# Substitutions in a minibinder against a Fur family transcriptional regulator

The target is a Fur family transcriptional regulator from Blastopirellula.

Target sequence: MTQQNRRPIIERILLTPARLAQLMERSKVRVTEARMDVLACLVAASRPLTHHEIAALLPQYDASTIFRGLTEFAASNIVWRIETGETDRFFEIADFRFDGESAPRHPHFYCVKCGELRCLRDVSLEQSVSILLGISDIKPTDLLVKGLCLCCRHDAP

Starting binder sequence: GLSAKELRERLGKIFYKVLKQIPGFAENEKELEEYYQEELKQMKKFFEENPNISEEELQDNEEFIKAIYEAGVAELREEEKKKKKQ

Co-folded model of the target and the binder:
Amino acid sequence: MTQQNRRPIIERILLTPARLAQLMERSKVRVTEARMDVLACLVAASRPLTHHEIAALLPQYDASTIFRGLTEFAASNIVWRIETGETDRFFEIADFRFDGESAPRHPHFYCVKCGELRCLRDVSLEQSVSILLGISDIKPTDLLVKGLCLCCRHDAP
Amino acid sequence: GLSAKELRERLGKIFYKVLKQIPGFAENEKELEEYYQEELKQMKKFFEENPNISEEELQDNEEFIKAIYEAGVAELREEEKKKKKQ
């Protein structure tokens, strides 16, 4: 199932072309057509995308141009880089609200068999660490749950 | 250098390209129109619930959603022409 969290565009905060340009300028990232196109892919997506998926969507750019843009966005906190320990990294636009503030980073689930990455948007990273692990003196920055999705568990009929 | 309109059209095409990769997304003009109307409805509801958001922002979002829709209509019609030639 690859349609996890398909949502109306309005619910992902209204990142129109004008707001995307404002976001880059505020973060001191040079506005270029390639960078705008990369961000548009991430905003339109219903899930995090790999570098390869973005490159396939934008065949007019070489992979290094796309990768440099993604790296710069991650350094500027416009995009979240999600490390799974596998060959590909995933990228997700940060969850900006209409007032320009970014929501806290949410946890993710990664299926080790099919490679699907799901956002756990209703789960608080900080509360998960403090409540489940009893740890309140750290500020967690990421949480990844690895396992098998329902389809990949191979439940025999 | 692109105008605001040209940029919306460019990015609208990219948005549509990404959205069409979702299995079951708007496979014909009727379904695409339903998607477009639902997006406008949800946008109107959102702005009604958030009255501190400006009229200009509402208009900007309406124009962008329309640009996505128009990109999709153009692509679907082009695909139909190619099918008839085959």

All structures and outcomes described here are computed predictions, and none has been confirmed by experiment.

## Trial 1: N61A

With N61A applied, predicted binding to the target is maintained. Asn61, on the binder's third helix, rests against target Leu14, whereas the shorter alanine only grazes target Ile13, Leu14 and Thr16. Binder Met43 gains contact with target Ile13, while binder Asp60 loses its hydrogen bond to target Thr16. The asparagine seems dispensable, but the starting design remains the incumbent, the best design so far and the basis of the next trial.

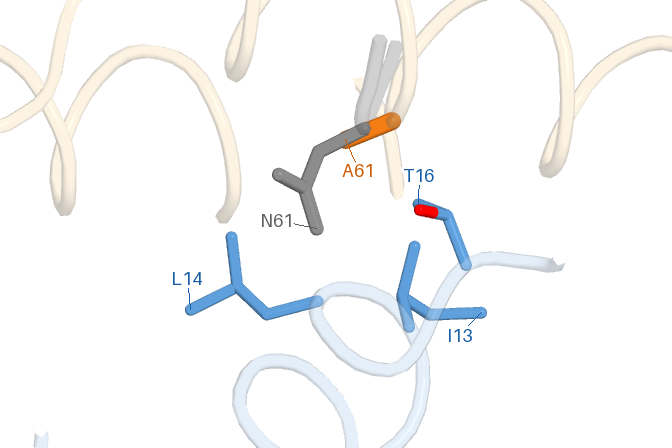
N61A beside target Ile13, Leu14 and Thr16, with the old side chain in gray, the new one in orange and target residues in blue. Each close-up shows one of several predicted models, with close polar atoms joined by dashes; some don't hold up in repeat predictions, and the text doesn't count them.

## Trial 2: D60Y

For the D60Y variant, modelled binding deteriorates. Asp60, on the binder's third helix, hydrogen-bonds to target Thr16. Tyrosine lies against target Thr16 and Pro17 without that bond, and binder Asn61 and Phe64 lose touch with target Leu14 and Thr16, respectively. Because the same bond disappears harmlessly in trial 1, disturbance by the bulky ring may be the better explanation. The incumbent stands.

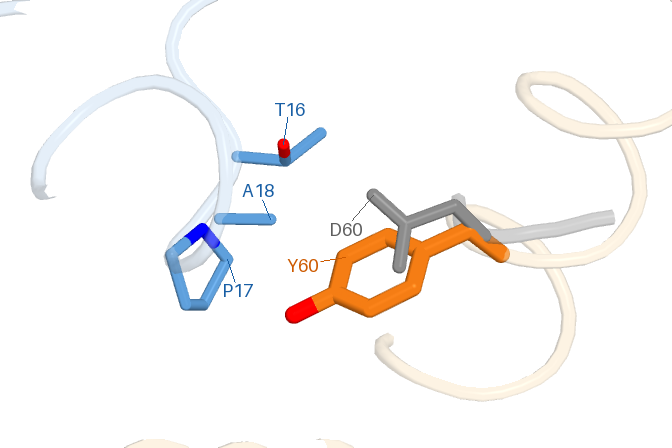
D60Y with target Thr16, Pro17 and Ala18.

## Trial 3: I14R

With I14R in place, the binder is predicted to fall far short of the incumbent. Ile14, on the binder's first helix, nestles among target Asp37, Ala40, Cys41 and Leu58. The variant cannot be placed reliably on the target, so its contacts are unknown. A long, charged side chain probably fits this largely nonpolar patch poorly, despite the nearby aspartate, and isoleucine is retained.

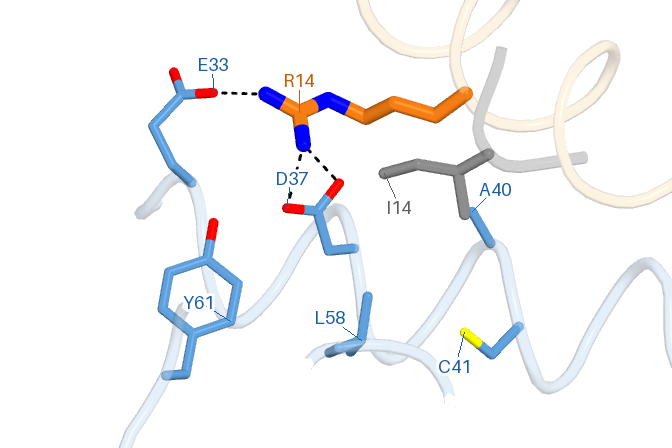
I14R with target Glu33, Asp37, Ala40, Cys41, Leu58 and Tyr61.

## Trial 4: A4P, R10K and E70K

For the variant with A4P, R10K and E70K, we would expect binding on par with the incumbent's. Arg10, on the binder's first helix, forms salt bridges with target Glu33 and Asp37 and a hydrogen bond to target Tyr61. Lysine keeps only the bridge to Asp37, suggesting that a positive charge suffices here. Binder positions 4 and 70 make no lasting target contact before or after. None of these substitutions is kept.

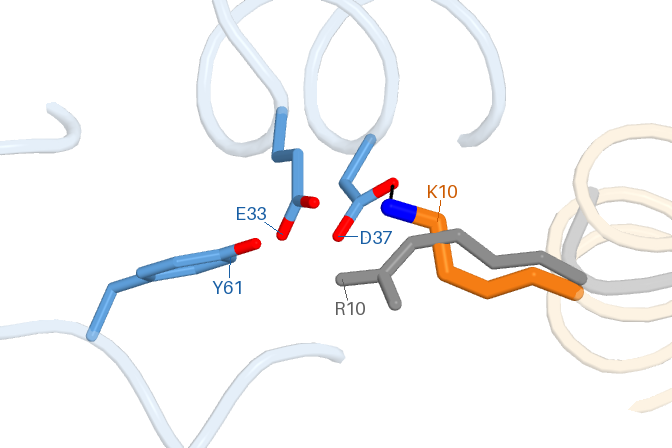
R10K with target Glu33, Asp37 and Tyr61.

## Trial 5: E39L, I53M and N61D

With E39L, I53M and N61D applied, computed binding is reduced. On the binder's second helix, Leu39 touches target Ile9 and Ile13 but cannot reproduce the glutamate's hydrogen bond to the Ile9 backbone. In a binder loop, Met53 gives up the isoleucine's contact with target Phe98. Binder Asp61 trades packing against target Leu14 for a salt bridge with target Arg19. The new charge pair apparently fails to offset the losses, although no single cause is isolated, and the set is discarded.

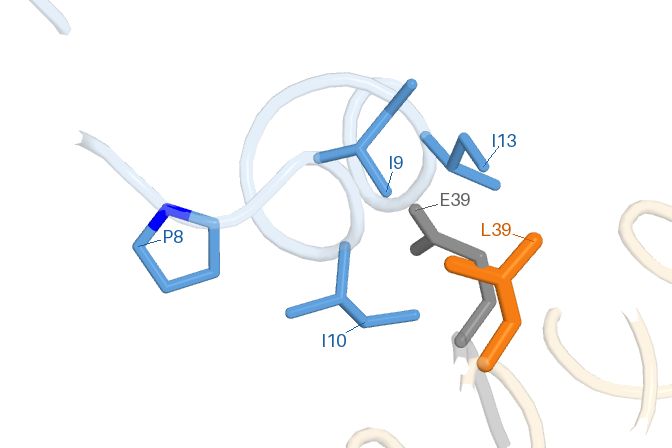
E39L with target Pro8, Ile9, Ile10 and Ile13.

## Trial 6: L11Y, F15M and E39N

For the variant with L11Y, F15M and E39N, predicted binding deteriorates sharply. On the binder's first helix, Tyr11 retains the leucine's contacts with target Pro17, Met36 and Ala40, while Met15 keeps the phenylalanine's hold on target Val43 and Ala44 but loses Ala40. Binder Asn39 touches target Ile10 and lacks the former backbone hydrogen bond. Binder Leu7 also parts from target Pro17 and Met36, so the larger tyrosine may be crowding the helix, though the other changes could contribute. The incumbent is unchanged.

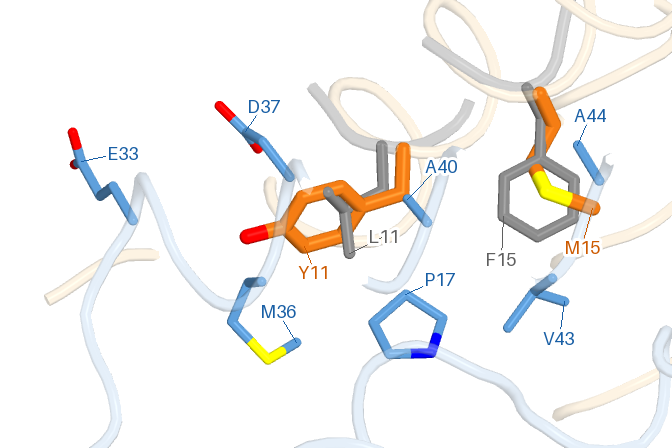
L11Y and F15M with target Pro17, Met36, Ala40, Val43 and Ala44.

## Trial 7: R10I, F15Y and N50F

With R10I, F15Y and N50F in place, the binder is predicted to underperform the incumbent by a wide margin. No dependable arrangement of the complex emerges. Isoleucine at binder position 10 cannot form salt bridges with target Glu33 and Asp37, and binder Tyr15 would bring a hydroxyl toward the nonpolar target Ala40, Val43 and Ala44. The binder's loop residue Asn50 only brushes target Phe98 before its replacement. Any of these changes could be responsible, and all are dropped.

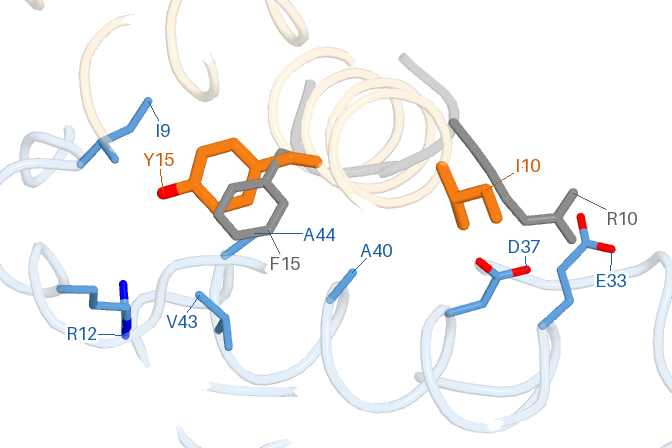
F15Y and R10I with target Glu33, Asp37, Ala40, Val43 and Ala44.

## Trial 8: V18I, E39D and D60E

For the variant with V18I, E39D and D60E, we would expect much weaker binding than the incumbent's. On the binder's first helix, Ile18 keeps the valine's contacts with target Cys41, Ala44 and Leu57 but loses Ala45. The shorter binder Asp39 no longer bonds to the target Ile9 backbone, and the longer binder Glu60 no longer bonds to target Thr16. Packing against target Leu14 and Phe98 also diminishes. Each substitution preserves chemical character, so side-chain length seems to matter somewhere in this rejected set.

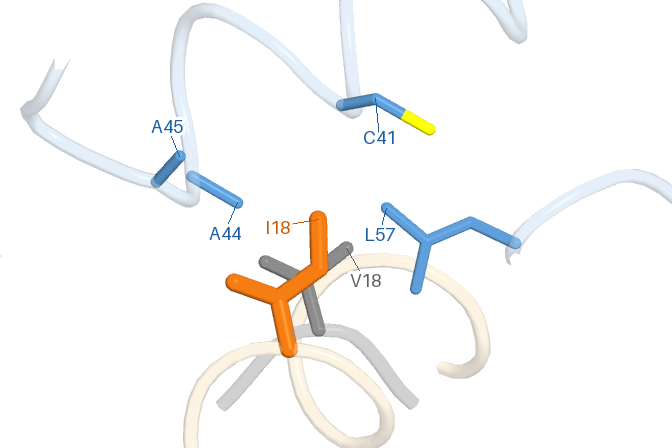
V18I with target Cys41, Ala44, Ala45 and Leu57.

## Trial 9: V18T, Q42E and N61E

With V18T, Q42E and N61E applied, modelled binding is reduced. Binder Thr18, similar in shape to valine, keeps the same partners. Glu42, on the binder's second helix, gains salt bridges with target Arg6 and Arg12, while binder Glu61 leaves target Leu14 for Ile13 and Thr16. The binder shifts, and its Arg10 loses the bonds to target Glu33 and Tyr61. Gains at one site thus appear to be outweighed elsewhere, and the incumbent stands.

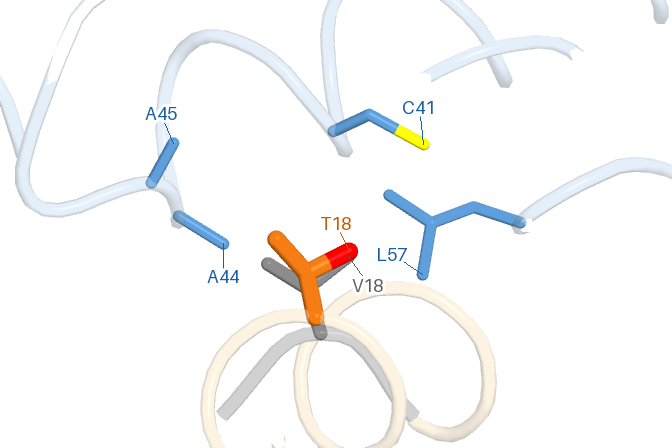
V18T with target Cys41, Ala44, Ala45 and Leu57.

## Trial 10: V18T, E39N and I53V

For the variant with V18T, E39N and I53V, predicted binding is essentially unchanged. Binder Thr18 again preserves the valine's contacts, binder Asn39 maintains the hydrogen bond to the target Ile9 backbone, and binder Val53 still reaches target Phe98. The set is not adopted, but its tolerance suggests that V18T alone does not explain trial 9, nor E39N alone trial 6.

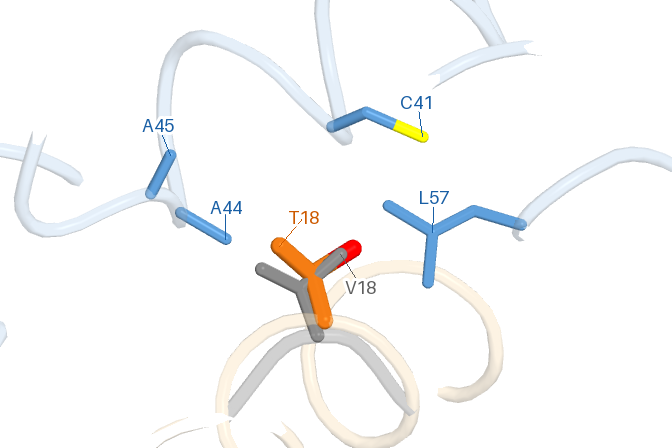
V18T in this combination, beside target Cys41, Ala44, Ala45 and Leu57.

## Trial 11: F25D

With F25D in place, the binder is computed to fall well below the incumbent. Position 25 lies in a binder loop, and neither residue makes persistent contact with the target, so the contacts do not explain this large loss. The phenylalanine, which is retained, may support the binder's own fold in a way that a small, charged residue cannot.

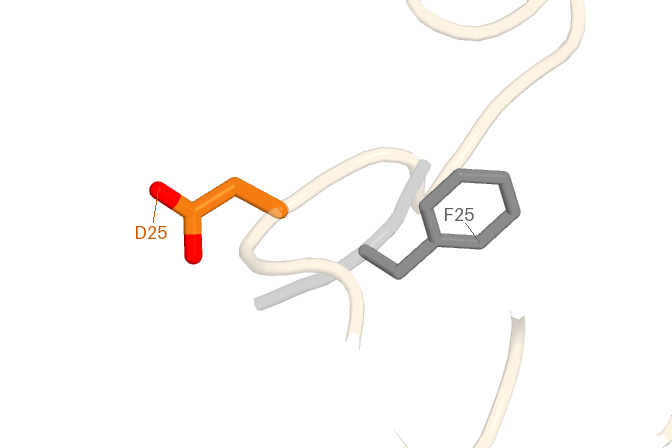
F25D, with the old binder superimposed on the new pose and no target residue near enough to draw.

## Trial 12: N61E

For the N61E variant, we would expect weaker binding than the incumbent's. Binder position 61 exchanges target Leu14 for Thr16 and the binder moves, separating its Ile53 from target Phe98 and its Asp60 from target Thr16. This isolates glutamate as unfavorable and makes it a plausible contributor in trial 9. Since alanine is tolerated and aspartate also appears in a poorer variant, negative charge may be the difficulty. Asparagine stays.

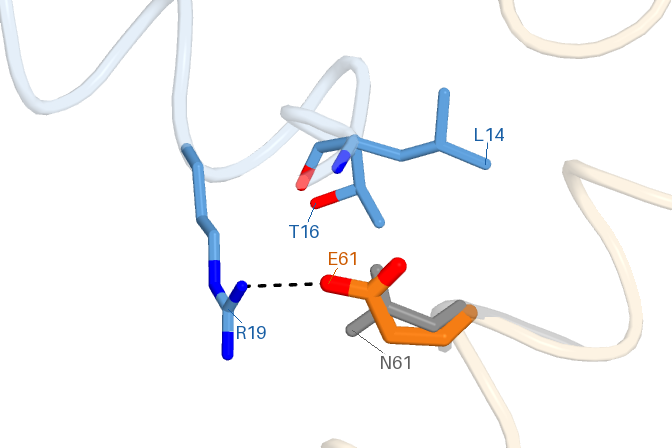
N61E with target Leu14, Thr16 and Arg19.

## Trial 13: L11V, E34A and E39Q

With L11V, E34A and E39Q applied, predicted binding is enhanced. The smaller binder Val11 keeps target Pro17 and Met36 but releases Ala40. Binder Gln39 lies against target Ile9 and Ile13 without the glutamate's bond to the Ile9 backbone, and binder Tyr35 now reaches that same Ile9. Binder position 34 has no stable target contact in either form. Removing negative charge from the second helix may suit this nonpolar stretch of the target, but the credit cannot be apportioned. All three substitutions pass into the new incumbent.

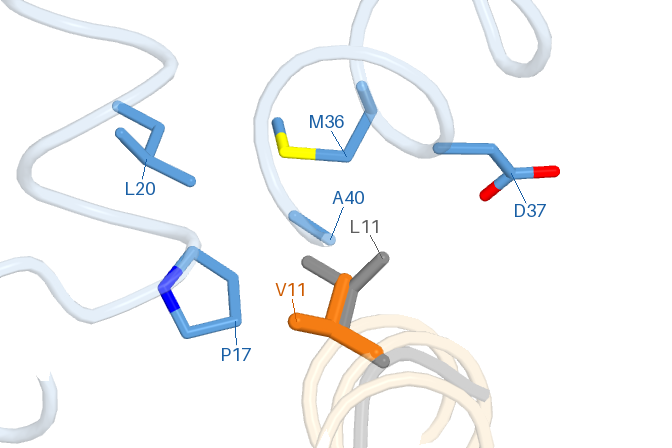
L11V with target Pro17, Leu20, Met36, Asp37 and Ala40.

## Trial 14: L19F

For the L19F variant, modelled binding improves. Leu19, on the binder's first helix, only skims target Arg12 and Ala44, whereas phenylalanine packs against target Ile9, Ile13 and Ala44. The larger ring probably fills a nonpolar gap between separate stretches of the target, outweighing the lost contact between binder Phe47 and target Leu14. This variant becomes the incumbent.

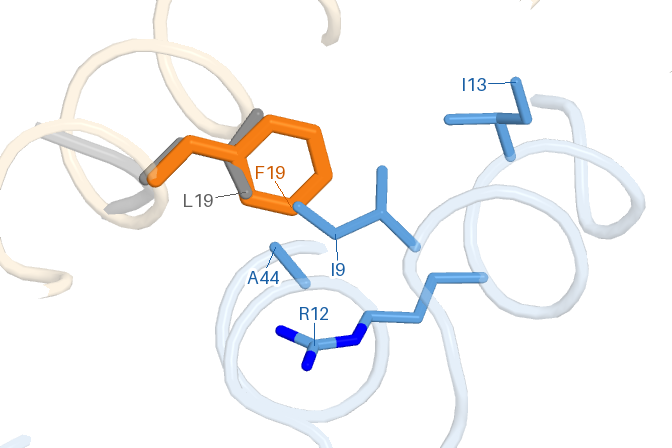
L19F with target Ile9, Arg12, Ile13 and Ala44.

## Trial 15: R10K, E57D and K82R

With R10K, E57D and K82R in place, the binder is predicted to match the incumbent. Binder Lys10 again keeps only the salt bridge with target Asp37. On the binder's third helix, the shorter Asp57 loses the glutamate's bridge to target Arg19, and position 82 still has no steady target partner. The lost bridges appear dispensable in this combination, which is not carried forward.

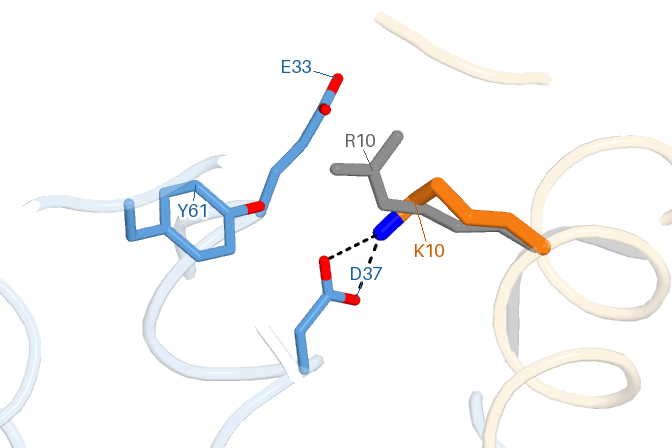
R10K beside target Glu33, Asp37 and Tyr61.

## Trial 16: Q42I

For the Q42I variant, we would expect binding comparable to the incumbent's. Binder Gln42 rests on target Ile10, whereas isoleucine makes only glancing contact with target Ile9. Binder Phe19 exchanges target Ile13 for Ile10, and binder Phe47 regains target Leu14. Gains and losses seem to balance, and glutamine is retained.

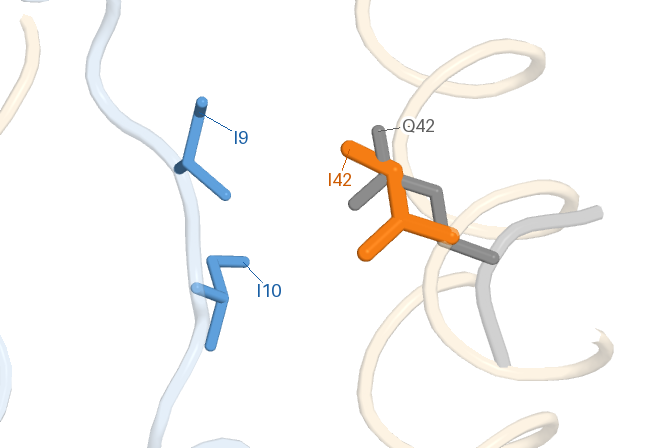
Q42I with target Ile9 and Ile10.

## Trial 17: R10Y, V18T and F64L

With R10Y, V18T and F64L applied, computed binding is greatly reduced. The binder's placement is too uncertain to assign contacts. Tyrosine removes the positive charge facing target Glu33 and Asp37, and leucine replaces the ring on the binder's third helix that covers target Ile13, Thr16 and Pro17. Because V18T is tolerated in trial 10, these are the likelier causes, though neither is isolated. The incumbent stands.

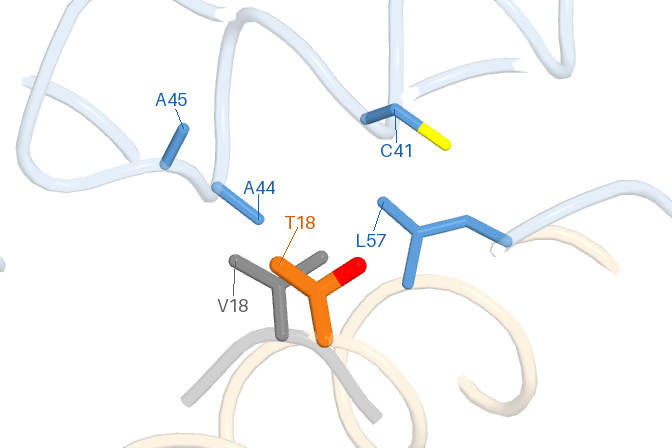
V18T alongside target Cys41, Ala44, Ala45 and Leu57.

## The final design: L11V, L19F, E34A and E39Q

The best design overall is the incumbent from trial 14. It is predicted to bind better than the starting design, and its interface is modelled with confidence.

Final binder sequence: GLSAKELRERVGKIFYKVFKQIPGFAENEKELEAYYQEQLKQMKKFFEENPNISEEELQDNEEFIKAIYEAGVAELREEEKKKKKQ

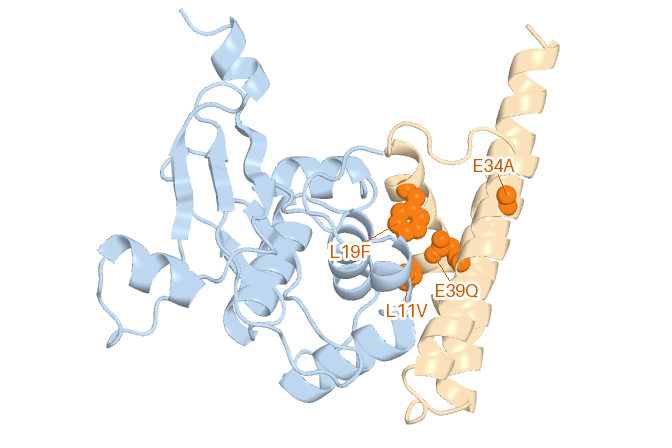
The final complex, with the target in pale blue, the binder in pale orange and side chains that differ from the start as orange spheres.

## What the predictions favor against this target

The predictions favor a largely nonpolar face on the binder's first helix. Binder Val11, Ile14, Phe15 and Val18 cover the target surface from Met36 to Ala45, and an aromatic ring at binder position 19 extends the packing to target Ile9 and Ile13. Binder position 18 tolerates threonine, while position 10 appears to need arginine or lysine opposite target Asp37.

Elsewhere, binder Met43, Phe46 and Phe64 supply nonpolar packing along target Ile10 to Pro17, and isoleucine or valine at binder position 53 meets target Phe98. A neutral amide suits binder position 39, where the final glutamine hydrogen-bonds to the target Ile10 backbone. Aspartate is the preferred residue among those tried at binder position 60, facing target Thr16.

Single substitutions in the binder argue against arginine at 14, aspartate at 25, tyrosine at 60 and glutamate at 61. Combined substitutions caution, less conclusively, against an uncharged residue at 10, bulk at 11 and replacement of Phe15 or Phe64. New salt bridges bring no predicted gain in the variants that form them, and the clearest predicted benefit comes from extending nonpolar packing.